A computed minibinder interface on the HIRAN domain of a Mobiluncus protein

Two neighboring tryptophans stand out at the site studied here, a broad aromatic patch next to exposed strand edges on a HIRAN domain-containing protein from Mobiluncus. The binder was an 84-residue minibinder of four helices and one strand. Structures and outcomes alike were computed: each verdict condenses a prediction model's view of the interface, and nothing was measured in a laboratory.

Target sequence: MGFKEFAEKAAKTSLDLSIKAGKAGFQAVKDHRARTQGYNIEVETDGFNIAGATFHQSALRKFAKWWGVTRDGSHVSVQVALQPDKGNKADKDAIAVISPKTSELLGYVPRDVTPKIWAIAPKTGRGKTWQIVAPAEMFWWENKQIYLIRIYA

Starting binder sequence: MDLELLVEAYGIGLEELKERLRERGASEAEIEEAEREFRRFQRRVLREALRRGRPRAYVVETEEGEELDPEEVMRRAARAILRL

Co-folded model of the target and the binder:
Amino acid sequence: MGFKEFAEKAAKTSLDLSIKAGKAGFQAVKDHRARTQGYNIEVETDGFNIAGATFHQSALRKFAKWWGVTRDGSHVSVQVALQPDKGNKADKDAIAVISPKTSELLGYVPRDVTPKIWAIAPKTGRGKTWQIVAPAEMFWWENKQIYLIRIYA
Amino acid sequence: MDLELLVEAYGIGLEELKERLRERGASEAEIEEAEREFRRFQRRVLREALRRGRPRAYVVETEEGEELDPEEVMRRAARAILRL
């Protein structure tokens, strides 16, 4: 089953219950278009876990609630944003992992992974920067009693 | 929930979806069903993309200090991830 066919099938099964209740809300939200310019890239299938999750559990709990991630161990598809960690004097190449909605810090790209991310990131000049919004999975890691995110970037 | 609504929901997250449904007068039963469907979608979509090939991400270049519209960025990222 192709990915588009999968998404279309999931949409079709919800038609009876929520469409009329929900559709006008989305249509009314923003006809105003932000002038965001970007492009798509293909990313690695292996993925990597965020670093520092144990130190960011308050933000991760909020993010989990936002995405509806439960503590049943299920891996739930979410989006995360990667961006240069401006002002990090200890590591000029650090890449922060943040909520794309709120910009809250969720953790970091592991140091052994950051060269790979910099290699796929755009080369920006002075006064410019970048953000990569990447697919990720979030889950409750029962053995460690923490939320964790695995990013595919 | 049709495909267009699922893509928008994936771009805004479950809690925002539920809030918007409440604002529209959806019953608790309707919201619970939308939540179940969205969760089914969330658990399957990335797994299927990974099975079929490399997933996609969305890259934005900005001026430093420029505010991004997070909803627009997440919507475009959702379409990239879903290959739409």
């Amino acid at each position: 089953m192709g990915f588009k066919e999968f998404a279309e099938k999931a949409a079709k099964t919800s038609l009876d219950l929520s469409i009329k209740a929900g559709k006008a809300g989305f249509q009314a939200v923003k006809d105003h278009r932000a002038r965001t310019q970007g492009y798509n890239i293909e990313v690695e299938t292996d993925g990597f876990n965020i670093a520092g999750a144990t130190f960011h559990q308050s933000a991760l709990r909020k993010f989990a609630k936002w995405w509806g991630v439960t503590r049943d161990g299920s891996h739930v598809s979410v989006q995360v944003a990667l961006q240069p960690d401006k002002g990090n004097k200890a590591d000029k190449d650090a890449i922060a992992v943040i909520s794309p909605k709120t910009s809250e810090l969720l953790g970091y790209v592991p140091r052994d992974v950051t060269p790979k991310i910099w290699a796929i990131a755009p080369k920006t000049g002075r006064g410019k920067t970048w953000q990569i919004v990447a697919p990720a999975e979030m889950f409750w890691w029962e053995n460690k009693q923490i939320y964790l995110i695995r990013i595919y970037a | 929930m049709d495909l267009e609504l699922l893509v928008e929901a994936y771009g805004i997250g479950l809690e925002e979806l539920k809030e918007r449904l409440r604002e529209r007068g959806a019953s608790e039963a309707e919201i619970e069903e939308a939540e179940r469907e969205f969760r089914r979608f969330q658990r399957r979509v990335l797994r299927e993309a990974l099975r079929r090939g490399r997933p996609r991400a969305y890259v934005v270049e900005t001026e430093e200090g420029e505010e991004l519209d997070p909803e627009e960025v997440m919507r475009r990222a959702a379409r990239a991830i879903l290959r739409l």

The tryptophans are the target's Trp66 and Trp67. In the starting model, binder helices 1 and 2 covered them, with Tyr10 and Met74 (helix 4) against Trp67 and Glu15 and Glu16 against Trp66. Binder strand 1, residues 56 to 62, ran between two stretches of the target, sharing backbone hydrogen bonds with Tyr39 and Ile41 on one side and with Thr129, Gln131 and Val133 on the other. Helix 3 added Gln42, whose side chain hydrogen-bonded to the backbones of Trp67 and Ser77. Each design below carried one or more edits to the working design, which was replaced only when a new design was predicted to be better.

The first design carried Arg24Ala, in helix 2, and the edit was predicted to be neutral. Arg24 had made only slight contact with the target's Gly25 and Phe26, and Ala24 made equally slight contact with Lys20. The arginine had no acidic partner there, so its charge probably contributed little. The working design stayed as it was.

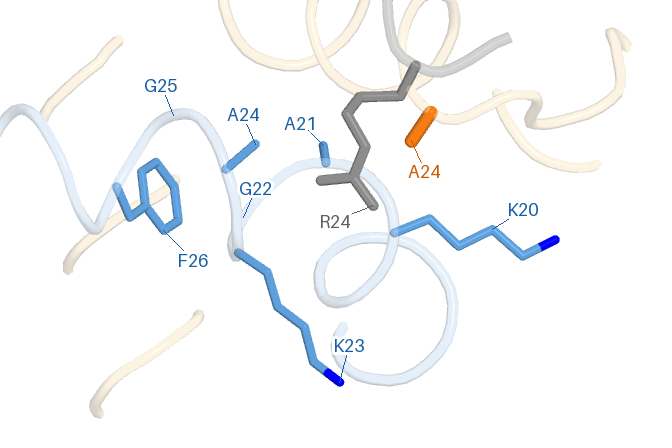
Close-up of Arg24Ala with target residues including Lys20, Gly25 and Phe26; the old side chain is gray, the new one orange and the target's residues blue. Only one of the repeated predictions is pictured each time, with dashes for its possible hydrogen bonds; the text counts only contacts that most of the models share.

Ala57Glu, in strand 1, was predicted to be strongly deleterious. Ala57 had shared a backbone hydrogen bond with the target's Ile41 and rested on Ile41 and Ala134. With Glu57 the model no longer placed the binder reliably. A likely reason is that a larger, charged side chain suits these nonpolar neighbors badly. The edit was dropped.

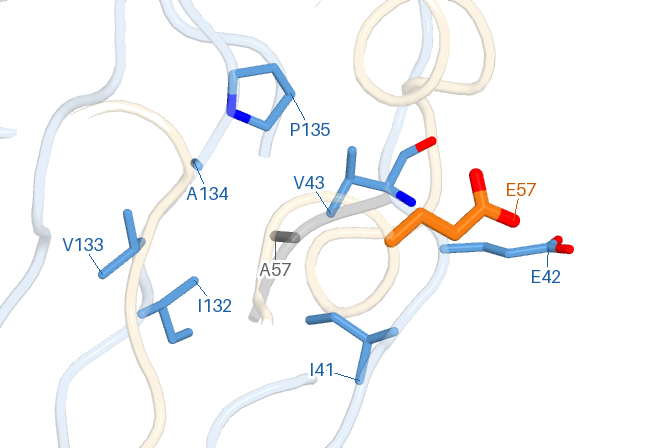
Close-up of Ala57Glu, laid onto the earlier design's pose, with target residues including Ile41, Val43, Ile132 and Ala134.

Glu72Pro, in helix 4, was predicted to be beneficial. Neither Glu72 nor Pro72 held a steady contact with the target, so the edited position does not itself explain the gain. Elsewhere, the binder's Arg54 acquired a salt bridge with the target's Glu42, and Glu63 settled against Lys128. Whether those changes caused the improvement is unclear. Pro72 was carried forward.

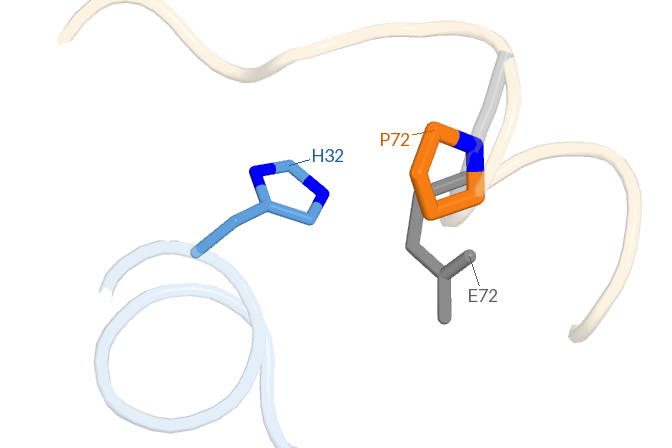
Close-up of Glu72Pro, the old binder laid onto the new pose, with target residue His32.

The next design combined Glu8Val, Arg56Gly, Val59Ile and Arg76Glu, and was a far poorer predicted binder. Before the edits, Glu8 had no steady contact. Arg56 lay along the target's Ile41 and Glu42, while Val59 shared backbone hydrogen bonding with Tyr39 and sat among Tyr39, Ile41, Pro122 and Ile132. The side chain of Arg76 hydrogen-bonded to the backbone of Thr36, though near the like charge of Arg33. Afterward the model gave no dependable placement, so there were no new contacts to compare. The edits came together, and the loss cannot be assigned to any one of them. The working design was unchanged.

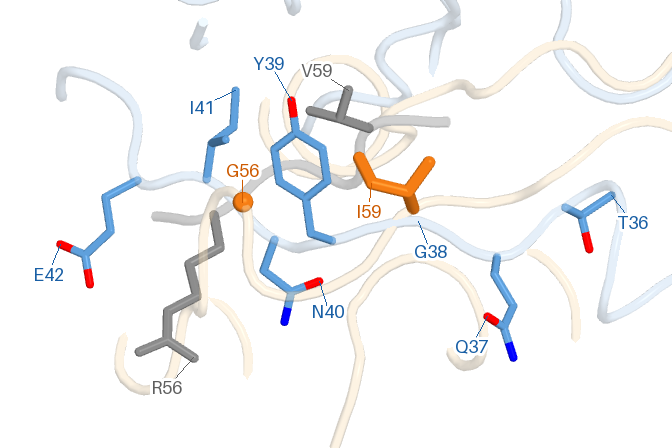
Close-up of Val59Ile and Arg56Gly, laid onto the earlier design's pose, with target residues including Tyr39, Ile41 and Glu42.

With Arg54Lys, in the loop before strand 1, predicted binding was unchanged. Arg54 had rested on the target's Glu42 and formed a salt bridge with it. Lys54 kept the contact with Glu42 but formed its salt bridge with Glu44 instead. The two side chains carry the same positive charge, which probably explains why either served beside this acidic pair. Arg54 remained in the working design.

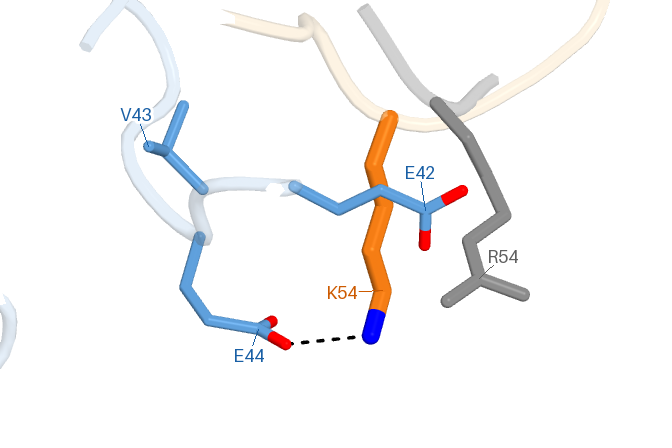
Close-up of Arg54Lys with target residues Glu42, Val43 and Glu44.

Ala77Glu, in helix 4, sharply reduced predicted binding. Ala77 had nestled against the target's Val133, whereas Glu77 reached Gln79. Glu71 gained a salt bridge with Lys101, but Leu46 lost Tyr152, Leu50 lost Thr45 and Arg56 lost Ile41. Bringing bulk and charge to a spot that had held a small nonpolar residue probably disturbed the fit. Ala77 was retained.

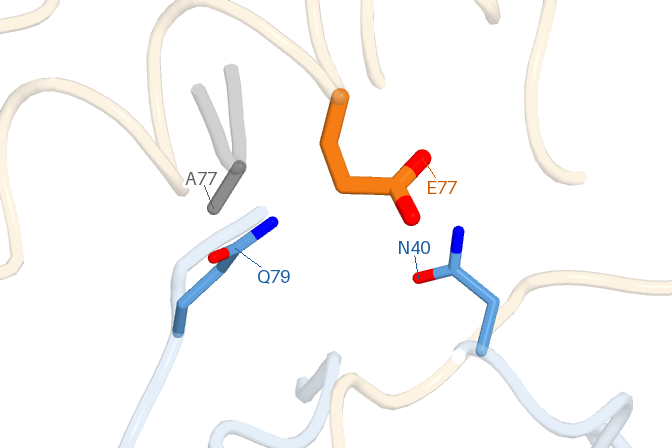
Close-up of Ala77Glu, the old binder laid onto the new pose, with target residues Asn40 and Gln79.

A design with Ala49Ile, Arg54Lys, Ala57Ile and Glu61Pro was a better predicted binder. Ala49, in helix 3, had no steady contact, while Ile49 met the target's Pro135 and Tyr152. Ile57 kept the backbone bond to Ile41 and extended the old contacts to Val43, Ile132 and Ala153. Pro61 exchanged Thr124 for Tyr39 and Pro122, and Lys54 touched Glu42 and Glu44 without the earlier salt bridge. The added nonpolar surface may have helped, but the design does not show which edit mattered. All four were carried forward.

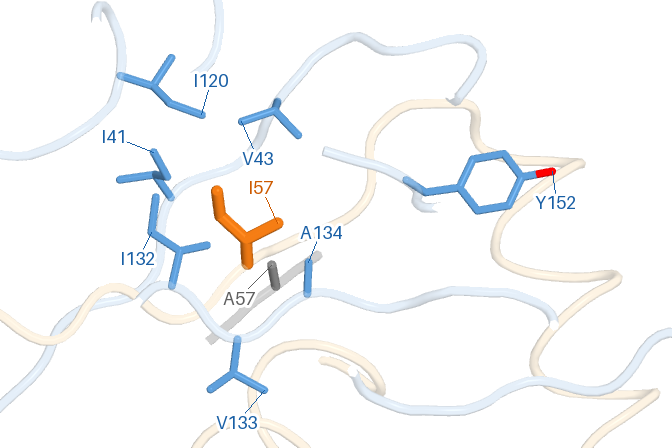
Close-up of Ala57Ile with target residues including Ile41, Val43, Ile132 and Ala134.

Thr62Ile and Pro72Glu were tried together next, the second restoring the original residue, and computed binding went up. Thr62, at the end of strand 1, had only its backbone hydrogen bond with the target's Thr129. Ile62 kept that bond and also covered Thr129 and Trp130, a plausible benefit of a larger nonpolar side chain. Pro72 had rested on Arg33, and Glu72 made no steady contact. The pose also shifted, with Glu16 exchanging its salt bridge to Lys101 for contact with Trp66, so the two contributions cannot be separated. Both edits entered the working design.

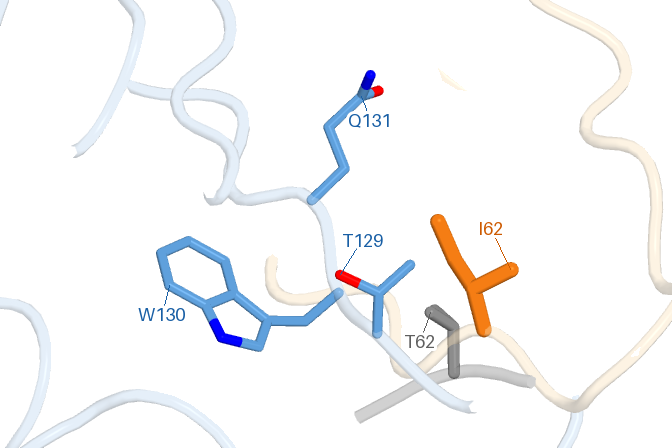
Close-up of Thr62Ile with target residues Thr129, Trp130 and Gln131.

The pair Pro55Arg and Val60Gly was predicted to be strongly deleterious. Pro55 had shared a backbone hydrogen bond with the target's Val43 and lain against Val43, Thr45 and Tyr152. Arg55 lost that bond and touched only Val43 and Pro135. Val60 had been backbone-bonded to Gln131, and Gly60 lost this bond too, leaving slight contacts. Losing two backbone links probably weakened the strand's hold, although the design does not separate the edits. Neither was kept.

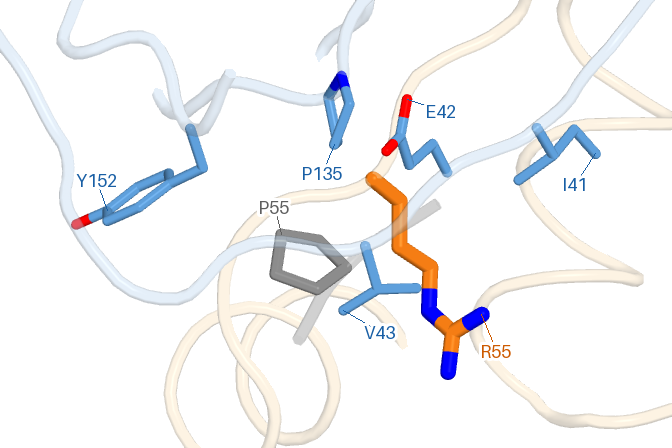
Close-up of Pro55Arg, the old binder laid onto the new pose, with target residues including Val43, Pro135 and Tyr152.

Pro55Val, tried alone, was a poorer predicted binder. Val55 preserved the backbone bond to the target's Val43 and the contacts with Thr45 and Tyr152, and it exchanged side-chain contact with Val43 for Pro135. The pose moved, costing Leu46 its contact with Ser77 and Ile57 its contact with Ala153. Valine is also nonpolar, so polarity does not account for the drop, and the contacts offer no firm explanation. Pro55 stayed.

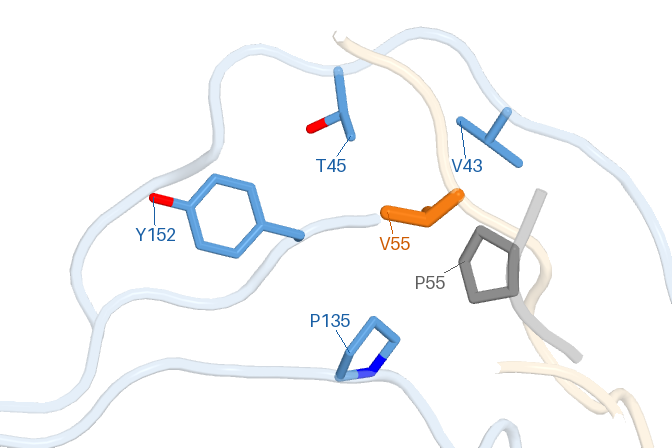
Close-up of Pro55Val with target residues Val43, Thr45, Pro135 and Tyr152.

Leu14Val, at the start of helix 2, was predicted to be neutral. Both residues shared a backbone hydrogen bond with the target's Trp66 and rested on Trp67; only the contact with Gly68 disappeared. The smaller nonpolar side chain apparently still covered enough of the tryptophan. The working design kept Leu14.

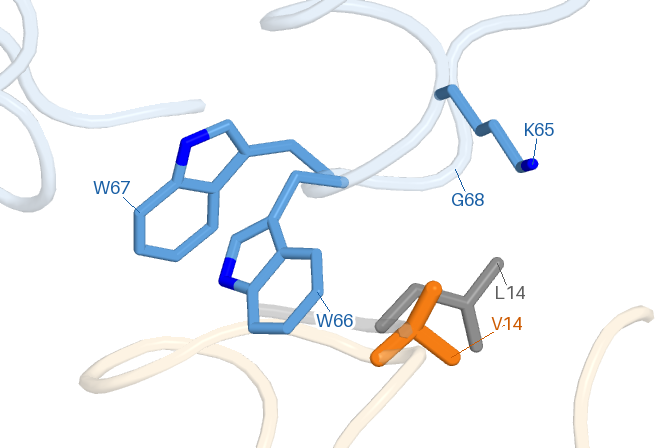
Close-up of Leu14Val, the old binder laid onto the new pose, with target residues Lys65, Trp66, Trp67 and Gly68.

Leu68His, in the loop before helix 4, was predicted to be deleterious. Leu68 had lain against the target's Gln131, while His68 turned up beside Thr36. The pose shifted, and the backbone-to-backbone bond between Gln42 and Ser77 was lost along with contact between Leu46 and Val76. A more polar ring may simply have been a poor substitute for leucine here. The edit was not adopted.

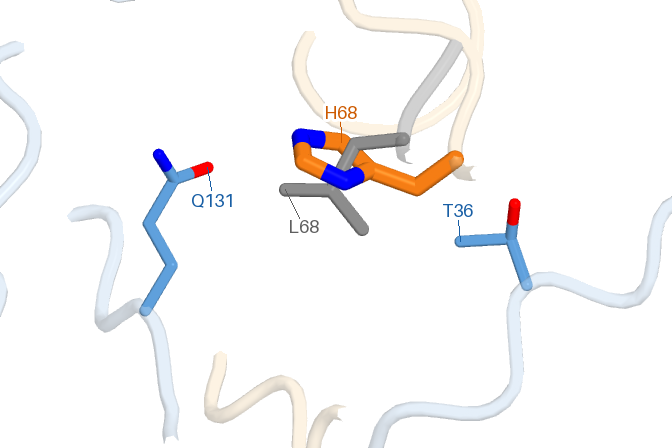
Close-up of Leu68His, the old binder laid onto the new pose, with target residues Thr36 and Gln131.

Phe41Leu, in helix 3, reduced predicted binding. Phe41 had made no steady contact with the target, whereas Leu41 reached Phe3 and Phe6. Despite those additions, the pose shifted: Tyr10 lost its contact with Ser77 and its backbone hydrogen bond to Gln79, and Leu14 lost Gly68. Phe41 may matter to the binder's own packing, but the interface contacts cannot confirm this. Phe41 was retained.

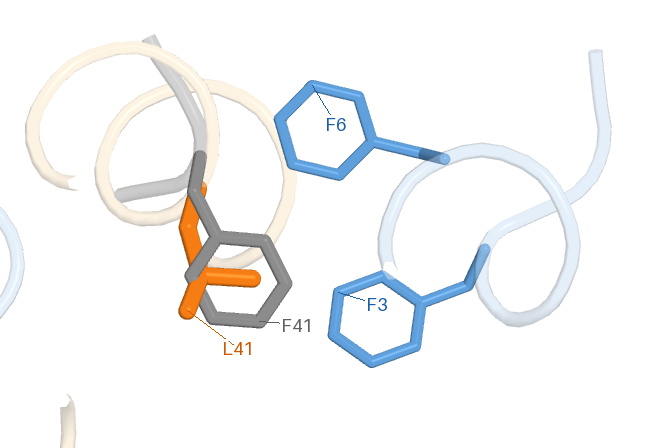
Close-up of Phe41Leu, the old binder laid onto the new pose, with target residues Phe3 and Phe6.

The next design joined Tyr10Ala, Gln42Phe, Ile57Trp and Tyr58Ile, and was predicted to be strongly deleterious. Tyr10 had hydrogen-bonded to the target's Ser77 and, through its backbone, to Gln79. Gln42 had bonded to Trp67 and Ser77, Ile57 had filled the nonpolar surroundings of Ile41 and Ile132, and Tyr58 had paired with Val133 while covering Gly38 and Tyr39. No reliable placement remained. Removing polar groups from Tyr10 and Gln42 may have contributed, but four simultaneous edits leave the cause open. None was accepted.

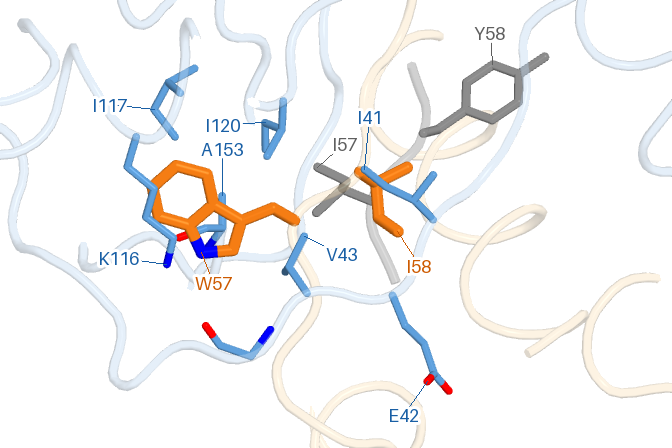
Close-up of Ile57Trp and Tyr58Ile, laid onto the earlier design's pose, with target residues including Ile41, Val43 and Ala153.

Phe41Trp with Leu50Val sharply lowered computed binding. Trp41, like Phe41, had no steady contact with the target, and Val50 still met Tyr152 as Leu50 had. The visible losses lay elsewhere in a shifted pose: the backbone hydrogen bonds from Tyr10 to Gln79 and from Ile12 to Trp66 were gone. The local contacts do not explain the size of the drop or separate the two edits. The working design was left alone.

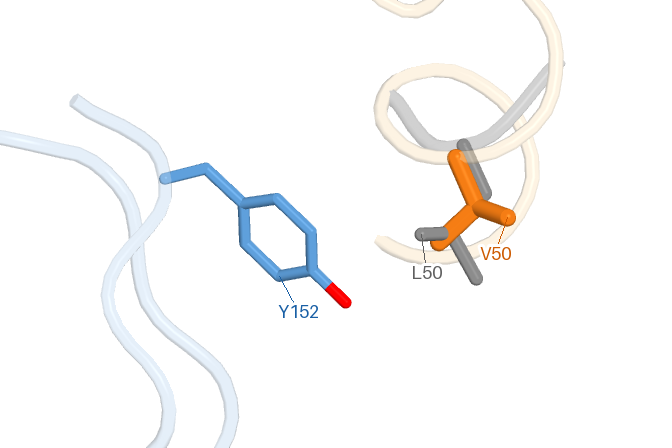
Close-up of Leu50Val, the old binder laid onto the new pose, with target residue Tyr152.

Ile81Ser, near the end of helix 4, was a poorer predicted binder. Ile81 had covered the target's Gln79 and Pro135, but Ser81 kept only slight contact with Pro135. The pose also moved, and Tyr10 lost its backbone hydrogen bond to Gln79. The likely reason is that serine, small and polar, gave up the nonpolar cover that isoleucine had supplied. Ile81 was kept.

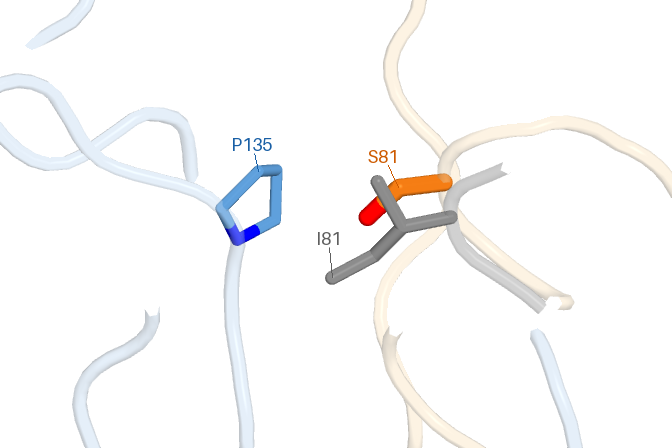
Close-up of Ile81Ser, the old binder laid onto the new pose, with target residue Pro135.

Ile57Ala and Ile62Phe together left predicted binding unchanged. Ala57 kept the backbone bond to the target's Ile41 and contact with Ile41 and Ala134, but gave up Val43, Ile132 and Ala153. Phe62 retained the contacts of Ile62 and added Gln131. The gain at one position may have offset the loss at the other, or neither edit may have mattered much. The working design was not replaced.

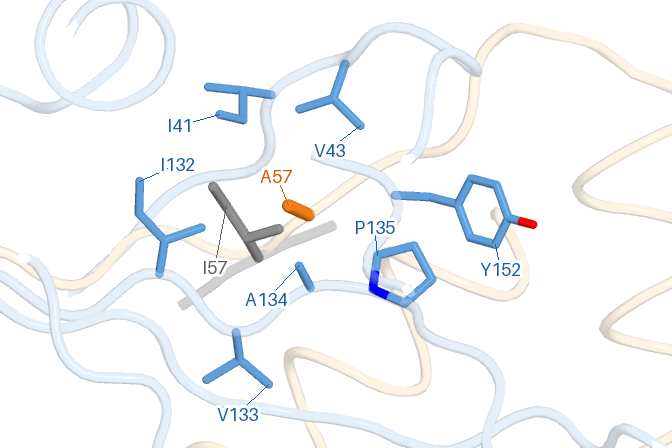
Close-up of Ile57Ala with target residues including Ile41, Val43, Ile132 and Ala134.

The best design overall was therefore the one completed by Thr62Ile and the return to Glu72. It differed from the start by Ala49Ile, Arg54Lys, Ala57Ile, Glu61Pro and Thr62Ile, and was predicted to be a far better binder than the starting design.

Best binder sequence: MDLELLVEAYGIGLEELKERLRERGASEAEIEEAEREFRRFQRRVLREILRRGKPRIYVVPIEEGEELDPEEVMRRAARAILRL

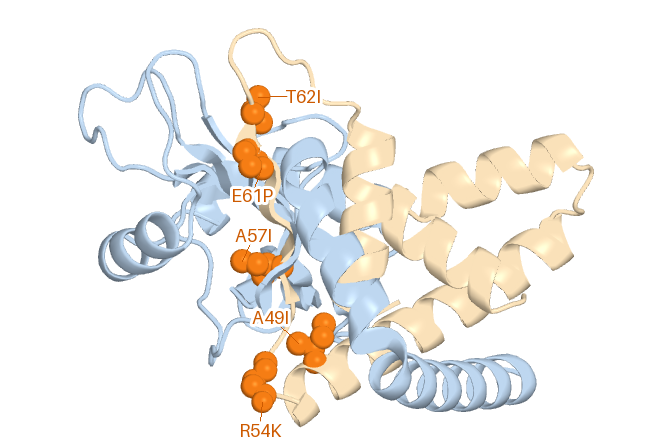
The whole final complex, target pale blue and binder pale orange, with the side chains that differ from the start as orange spheres.

Taken together, the predictions favored a binder that paired its strand with both neighboring target stretches and covered the nonpolar surface around them. Position 57 accepted alanine or isoleucine in designs that held up, while glutamate there was strongly disfavored. At position 62, isoleucine appeared in an improved design and phenylalanine in a neutral one, though never alone. Pro55 was preferred over valine, and arginine fared badly there alongside a second edit. Lysine and arginine were interchangeable at position 54, beside the target's Glu42 and Glu44.

On the helices, the predictions favored small, uncharged Ala77 against Val133 and nonpolar Ile81 over Gln79 and Pro135. Leucine or valine sufficed at position 14 against Trp67, and leucine was preferred to histidine at position 68. Ile49 remained a promising but unisolated contact with Pro135 and Tyr152. Tyr10 and Gln42 supplied hydrogen bonds around Trp67, Ser77 and Gln79 that seem worth keeping, although neither was tested alone. Phe41 deserved caution despite having no steady target contact, since leucine there lowered predicted binding. The clearest things to avoid were glutamate at positions 57 and 77 and the loss of nonpolar cover at position 81.